# A nanobody against a Bacillales DUF488 domain

The binder covers a patch of short strands, with helices on either side and loops at the edges, on a DUF488 domain-containing protein from Bacillales. Hydrophobic side chains lie near the middle of this surface, and charged ones surround them. Every structure and every statement about binding here comes from computation, not from experiment.

Target sequence: MELYTTGYEGELIDQWVEKLRDAGVTVLVDIRERAISRKKGFSKTALRNQLEANDISYLHYRDLGSPSEIRKKLMRDKDYISFFEQYNQHLNDQEEKLRELATILEHEKACLMCFEKNHRQCHRSAVVERLEKIYPGEVRVEHL

Starting nanobody: EVQLVESGGGLVQAGGSLRLSCVASGIKLKFREMAWYRQPPGNERDWVATIFLKVIRYADSVKGRFTVSRDNAKNTLYLQMNSLEPEDTATYYCWDQNNEIWGQGTLVTVSS

Co-folded model of the target and the binder:
Amino acid sequence: MELYTTGYEGELIDQWVEKLRDAGVTVLVDIRERAISRKKGFSKTALRNQLEANDISYLHYRDLGSPSEIRKKLMRDKDYISFFEQYNQHLNDQEEKLRELATILEHEKACLMCFEKNHRQCHRSAVVERLEKIYPGEVRVEHL
Amino acid sequence: EVQLVESGGGLVQAGGSLRLSCVASGIKLKFREMAWYRQPPGNERDWVATIFLKVIRYADSVKGRFTVSRDNAKNTLYLQMNSLEPEDTATYYCWDQNNEIWGQGTLVTVSS
């Protein structure tokens, strides 16, 4: 299974979508709890329209988003260890969504999306690690 | 404005077949996660099938009897229902998962 990840911090929508196309991504999986952004083109409807114009499907898996309470706490204390511990507890309740994601990965080149440029500072890295644990040796990951 | 319009329901005897249609406007079905649900009289809506790109899933109760398909040129989702049983009697709805939009439904009645 091939899995891509990306953030949009510091990026413009046109260049960001071109990056996805160049990687051969066919499905963008938005794992933000709320698909809203002040950055032009990255709120749900505008993002989906741009992706569809480039033959990329859009899915919003809000249940794989980091809950706002733990995200706000992280912004205050920068405690990534606590953040990932709490987010991984949240993921324990998301088995159905993780299996749906894996089913998509059997057929499509999907990319997980959240805000942060650095994937190590984003819940998308926890999703990758959980899939690697469930499917050992079967997931190849590229951070765009 | 996004609209979903189901059609093709009607009265059919047990063992018969029907094909339901869902015509979409305001979206391109080829990119969307779409589903069929049904609501038996006096009951809640039950999931029937989901289609997203190449991935199709069915409820156990309809596997082997129902087939979902899509015609992207007509922007139409289909549900082919074969070997119908009285328990399949329901109002059938198409559903756009990501926009959380329902159609108005089409009634299927299967007589014994």

Residues are numbered sequentially along each chain, without an antibody numbering scheme. Both chains have a Glu100. Each variant is built on and compared with the template, the best design up to that point.

At the start, the binder's CDR1 lies near target Glu52 and Asp55, its CDR2 covers target Leu59 and Ile104, and its CDR3 reaches target Lys44, Arg48 and Arg62.

## The two flanking helices

The first variant changes arginine 57 to tryptophan in CDR2 and asparagine 98 to phenylalanine in CDR3, and predicted binding improves. Binder Arg57 only grazes target Glu100, whereas the tryptophan lies against Glu100, Thr103 and Ile104 on one helix. Binder Asn98 hydrogen-bonds to target Lys44 and Tyr58; the phenylalanine instead rests against both and against Arg48, while binder Asn99 loses its hydrogen bond to that arginine. The long carbon stems of lysine and arginine make good partners for a ring. Added buried surface probably explains the gain, though neither mutation can be credited alone. This variant becomes the template.

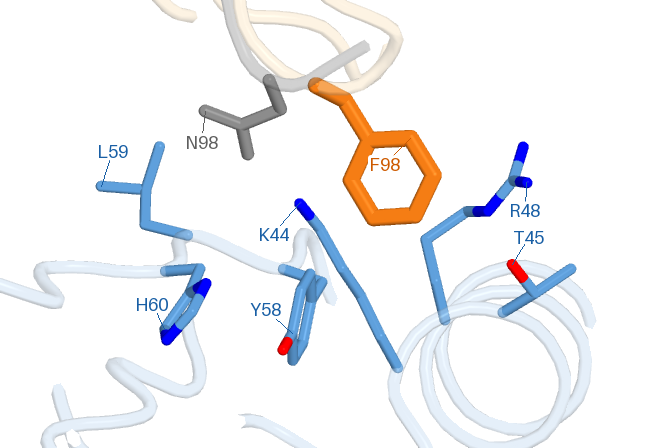
Asparagine 98 to phenylalanine near target Lys44, Arg48 and Tyr58, with the old side chain in gray, the new one in orange and target residues in blue. In every panel, a dashed line is a polar contact in that particular model; a bond that most other predictions lack is treated as absent in the text.

Valine 55 to histidine, together with phenylalanine 98 to glutamine, sharply reduces predicted binding. In the template, binder Val55 touches target Thr103 and His107, and Phe98 sits against target Lys44, Arg48 and Tyr58. The variant cannot be placed reliably on the target, so its contacts are unknown. Making both hydrophobic residues polar is a plausible cause.

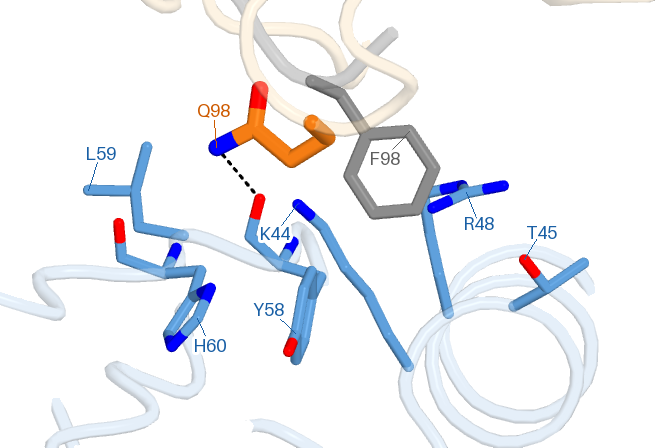
Phenylalanine 98 to glutamine, with target Lys44, Thr45, Arg48 and Tyr58.

Predicted binding is also reduced by arginine 32 to lysine with tryptophan 57 to phenylalanine. Binder Lys32 keeps the salt bridge to target Glu52 and remains near the like charge of Arg48, but no longer lies against that arginine. The smaller ring at binder position 57 still meets target Glu100 and Thr103 but misses Ile104. Either loss of packing could account for the drop.

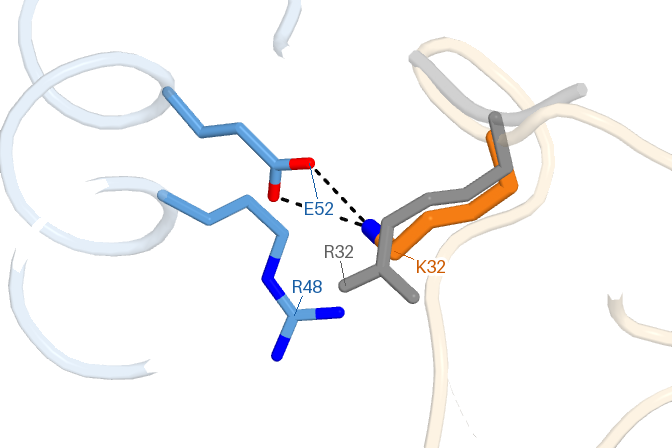
Arginine 32 to lysine beside target Arg48 and Glu52.

## The central strand and its surroundings

Glutamate 33 to tyrosine, a single mutation in CDR1, improves predicted binding. The glutamate touches target Leu59; the tyrosine keeps that contact and extends to target Glu100, both resting against it and hydrogen-bonding to it. Elsewhere, binder Phe31 contacts target Ser57, and binder Gln97 gains a hydrogen bond to the backbone of target His60. A ring tipped with a hydroxyl seems to suit a leucine next to an acid better than another negative charge does. Tyr33 joins the template.

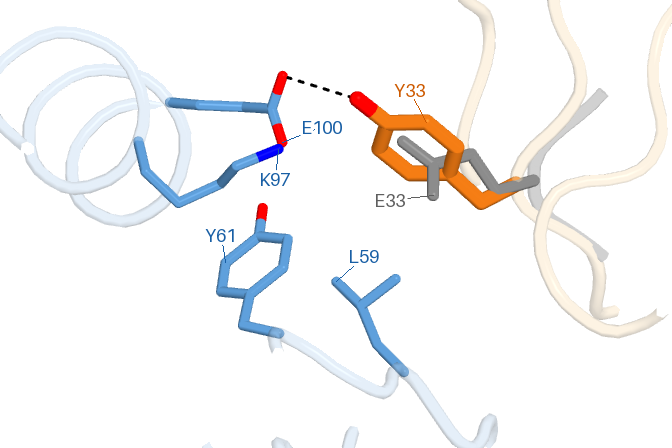
Glutamate 33 to tyrosine, with target Leu59, Tyr61, Lys97 and Glu100.

Combining tyrosine 33 to leucine, phenylalanine 98 to leucine and glutamate 100 to glutamine reduces predicted binding. Binder Leu33 reaches only target Leu59. Binder Leu98 retains target Lys44 and Tyr58 but loses Arg48, and the neutral Gln100 gives up the salt bridge to target Arg62. A salt bridge appears between binder Lys30 and target Asp55, but it apparently cannot offset these losses and the reduced packing of binder Arg32 and Leu53.

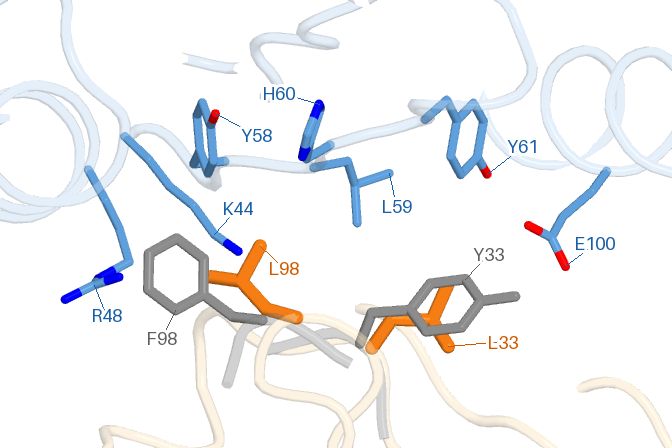
Phenylalanine 98 to leucine and tyrosine 33 to leucine, with target Lys44, Arg48, Tyr58, Leu59 and Glu100.

## The charged rim

With leucine 29 to valine, arginine 32 to histidine and lysine 54 to arginine, predicted binding is improved. Binder position 29 has no lasting target contact in either form. His32 trades the arginine's salt bridge for hydrogen bonds to both target Arg48 and Glu52, and its mostly neutral ring probably eases repulsion from Arg48. In CDR2, where Lys54 has no steady partner, Arg54 forms a salt bridge with target Glu108 and a hydrogen bond to the backbone of His107. Binder Lys30 also pairs with target Asp55, and the Phe31 backbone bonds to target Ser57. The share of each mutation is unknown, and all three pass into the template.

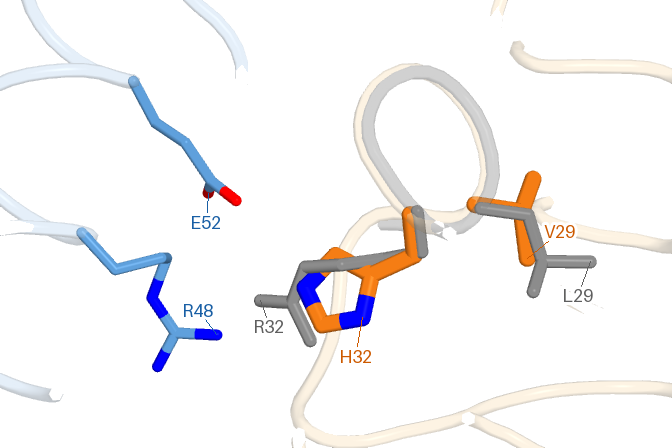
Arginine 32 to histidine and leucine 29 to valine, shown with target Arg48 and Glu52.

Asparagine 99 to phenylalanine in CDR3 leaves predicted binding essentially unchanged. The asparagine has no stable contact in this template, and the new ring leans on target Arg48. That extra contact brings no clear benefit, so Asn99 stays.

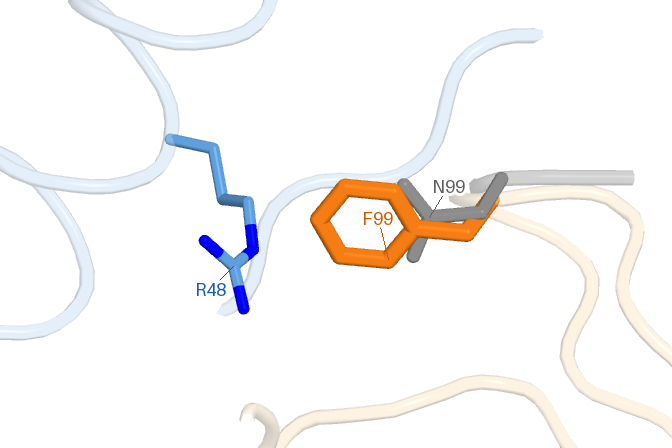
Asparagine 99 to phenylalanine next to target Arg48.

A large reduction in predicted binding follows lysine 30 to histidine, tryptophan 57 to tyrosine and glutamate 100 to glutamine. The binder loses its salt bridges from position 30 to target Asp55 and from position 100 to target Arg62. Tyr57 only brushes target Glu100 and Thr103 and, like phenylalanine before it, misses Ile104. Binder Phe98 also loses touch with target Thr45, while Arg54 adds a backbone hydrogen bond to target Glu108. Weakening several separate sites at once likely explains the size of the drop.

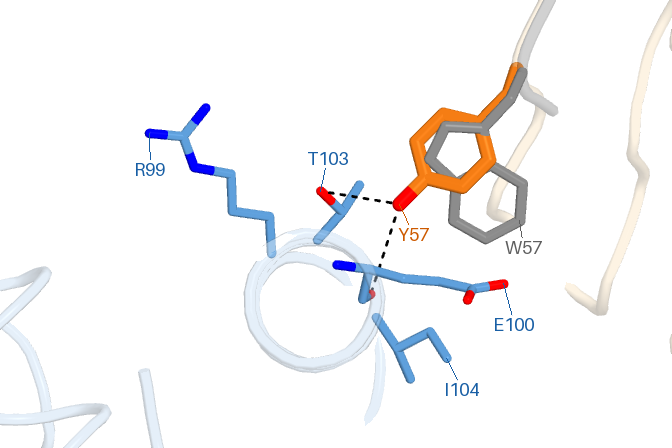
Tryptophan 57 to tyrosine, with target Arg99, Glu100, Thr103 and Ile104.

Phenylalanine 31 to methionine, histidine 32 to serine and leucine 53 to phenylalanine together reduce predicted binding. Binder Met31 keeps target Glu52, Asp55 and Ser57 and adds Ile56, but the backbone hydrogen bond to Ser57 goes. Ser32 appears too short to reach target Arg48 or Glu52. Binder Phe53 retains target Glu108 but not Ser57, and the salt bridge from binder Lys30 disappears. The lost polar contacts around CDR1 are a likely contributor.

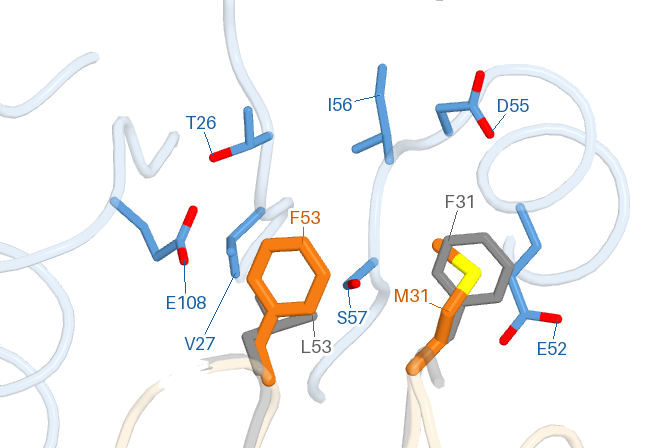
Phenylalanine 31 to methionine and leucine 53 to phenylalanine, with target Glu52, Asp55, Ile56, Ser57 and Glu108.

For lysine 30 to arginine alone, predicted binding stays about the same. Either side chain forms the salt bridge with target Asp55, and binder Phe31 picks up a contact with target Ile56. The two positive residues seem interchangeable here, and the template keeps lysine.

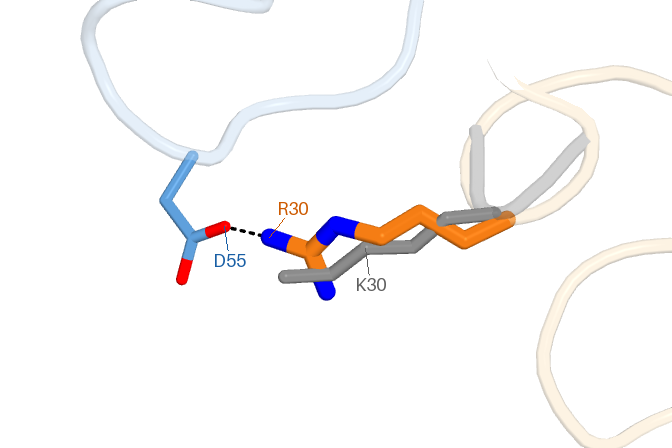
Lysine 30 to arginine opposite target Asp55.

## Around target Arg48, Leu59 and Arg62

Tyrosine 33 to valine with glutamate 100 to arginine greatly reduces predicted binding. Binder Val33 hardly reaches target Leu59 and loses target Glu100 altogether. Binder Arg100 finds no partner, plausibly because target Arg62 now repels it. The disturbance spreads: binder Trp57 loses target Glu100, and the hydrogen bonds from binder Gln97 to target His60 and from the Phe98 backbone to target Lys44 both go.

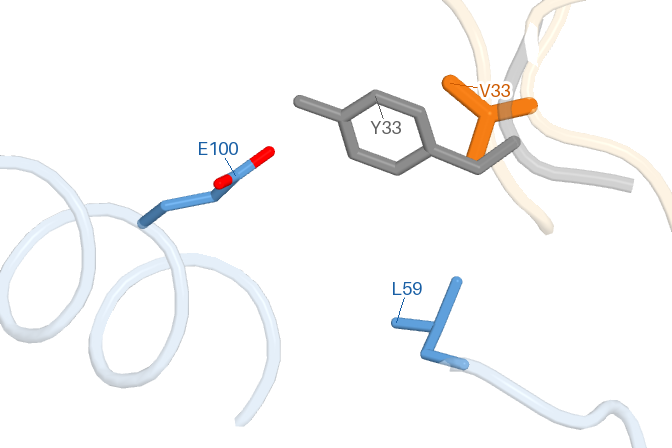
Tyrosine 33 to valine near target Leu59 and Glu100.

Arginine 54 to tyrosine with phenylalanine 98 to aspartate lowers predicted binding steeply, and no dependable arrangement of the complex emerges. The mutations remove the charge that pairs with target Glu108 and the ring that lies against target Lys44, Thr45, Arg48 and Tyr58. An aspartate might be expected to suit those basic residues, but in this combination it does not make up for what is removed.

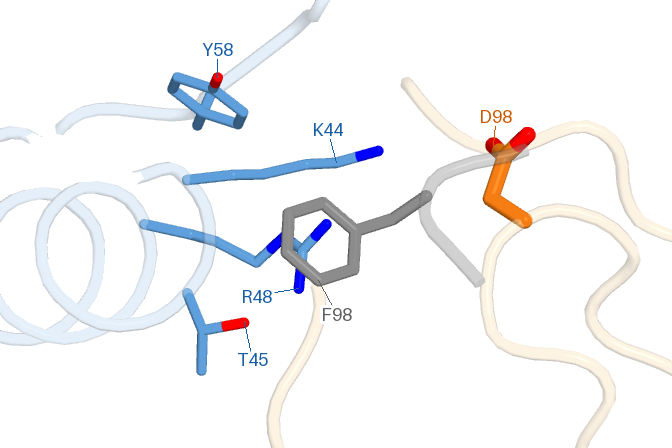
Phenylalanine 98 to aspartate, with target Lys44, Thr45, Arg48 and Tyr58.

Predicted binding falls with lysine 30 to arginine, glutamine 97 to phenylalanine and glutamate 100 to aspartate. Binder Arg30 keeps its bridge to target Asp55 and makes little difference on its own, which points to the CDR3 mutations. Phe97 exchanges the hydrogen bond to the target His60 backbone for contact with Leu59. Binder Asp100 keeps the charge but loses target Arg62, presumably because it is one carbon shorter. Binder Phe98 also slips away from target Thr45.

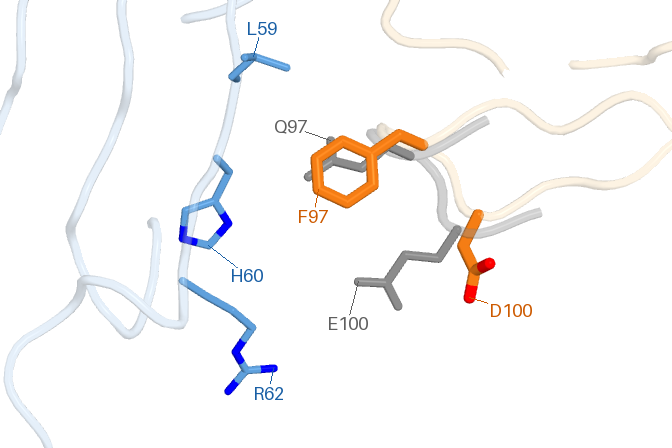
Glutamine 97 to phenylalanine and glutamate 100 to aspartate, with target Leu59, His60 and Arg62.

## Beside the contact residues

Methionine 34 to isoleucine in CDR1 leaves predicted binding about where it is. Neither side chain makes a steady contact with the target, and Met34 stays.

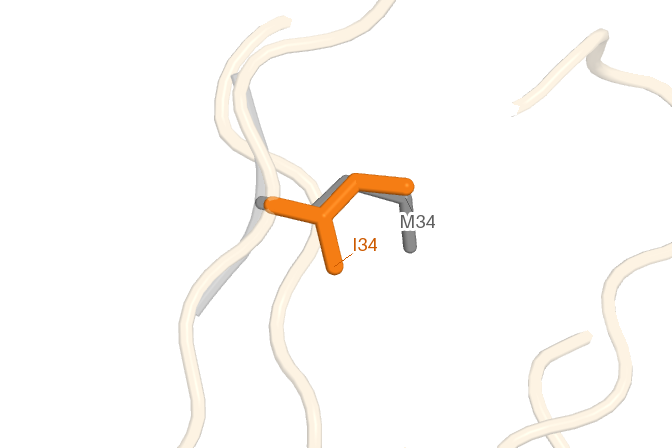
Methionine 34 to isoleucine, with no target residue near enough to be drawn.

Isoleucine 56 to leucine in CDR2 likewise has no clear effect on predicted binding. Although both of its neighbors touch the target, this binder position has no lasting contact before or after, and the template is kept.

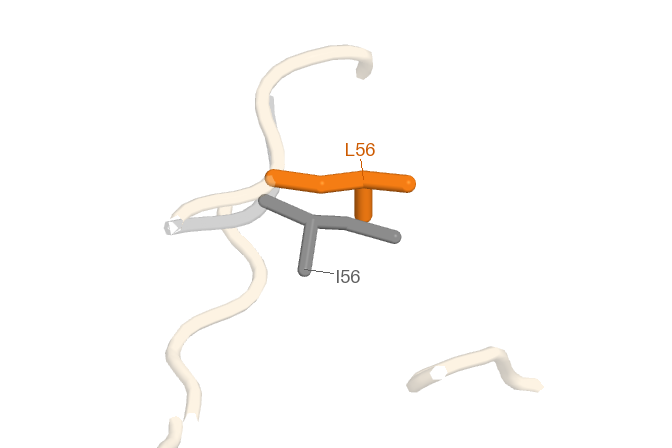
Isoleucine 56 to leucine, with no target residue close enough to show.

## The whole interface

The best design is the last template, in which the binder carries Val29, His32, Tyr33, Arg54, Trp57 and Phe98 in place of the starting residues. Its predicted binding is greatly improved over the start, and its interface is modelled with confidence.

Final nanobody: EVQLVESGGGLVQAGGSLRLSCVASGIKVKFHYMAWYRQPPGNERDWVATIFLRVIWYADSVKGRFTVSRDNAKNTLYLQMNSLEPEDTATYYCWDQFNEIWGQGTLVTVSS

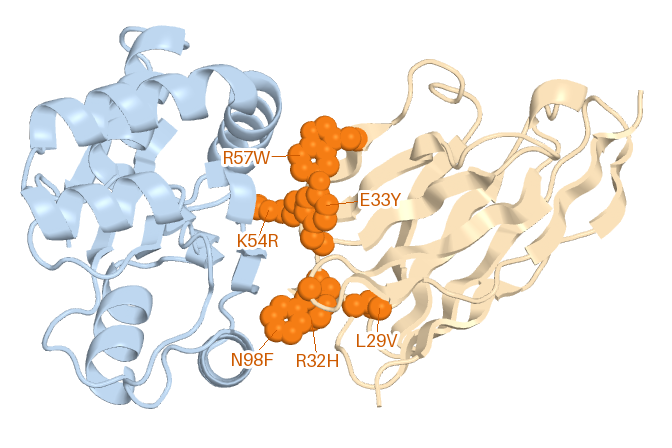
The final complex, with the target in pale blue, the binder in pale orange and side chains that differ from the start as orange spheres.

The predictions favor aromatic side chains across the core of this interface. Binder Tyr33, the one gain shown by a single mutation, spans target Leu59 and Glu100. Trp57 reaches target Ile104, and Phe98 covers target Lys44, Thr45, Arg48 and Tyr58. Binder Phe52, never varied, lies over target Val27, Ser57, Leu59 and Ile104.

Around the rim, they favor matched polar partners: lysine or arginine at binder position 30 for target Asp55, His32 for target Arg48 and Glu52, Arg54 for target Glu108, Gln97 for the target His60 backbone, and binder Glu100 for target Arg62.

They disfavor smaller side chains at binder positions 33 and 57, replacing the ring at 98 with leucine or a polar residue, and shortening, neutralizing or reversing the acid at 100. Those mutations all come in combination with others, so their individual costs remain uncertain.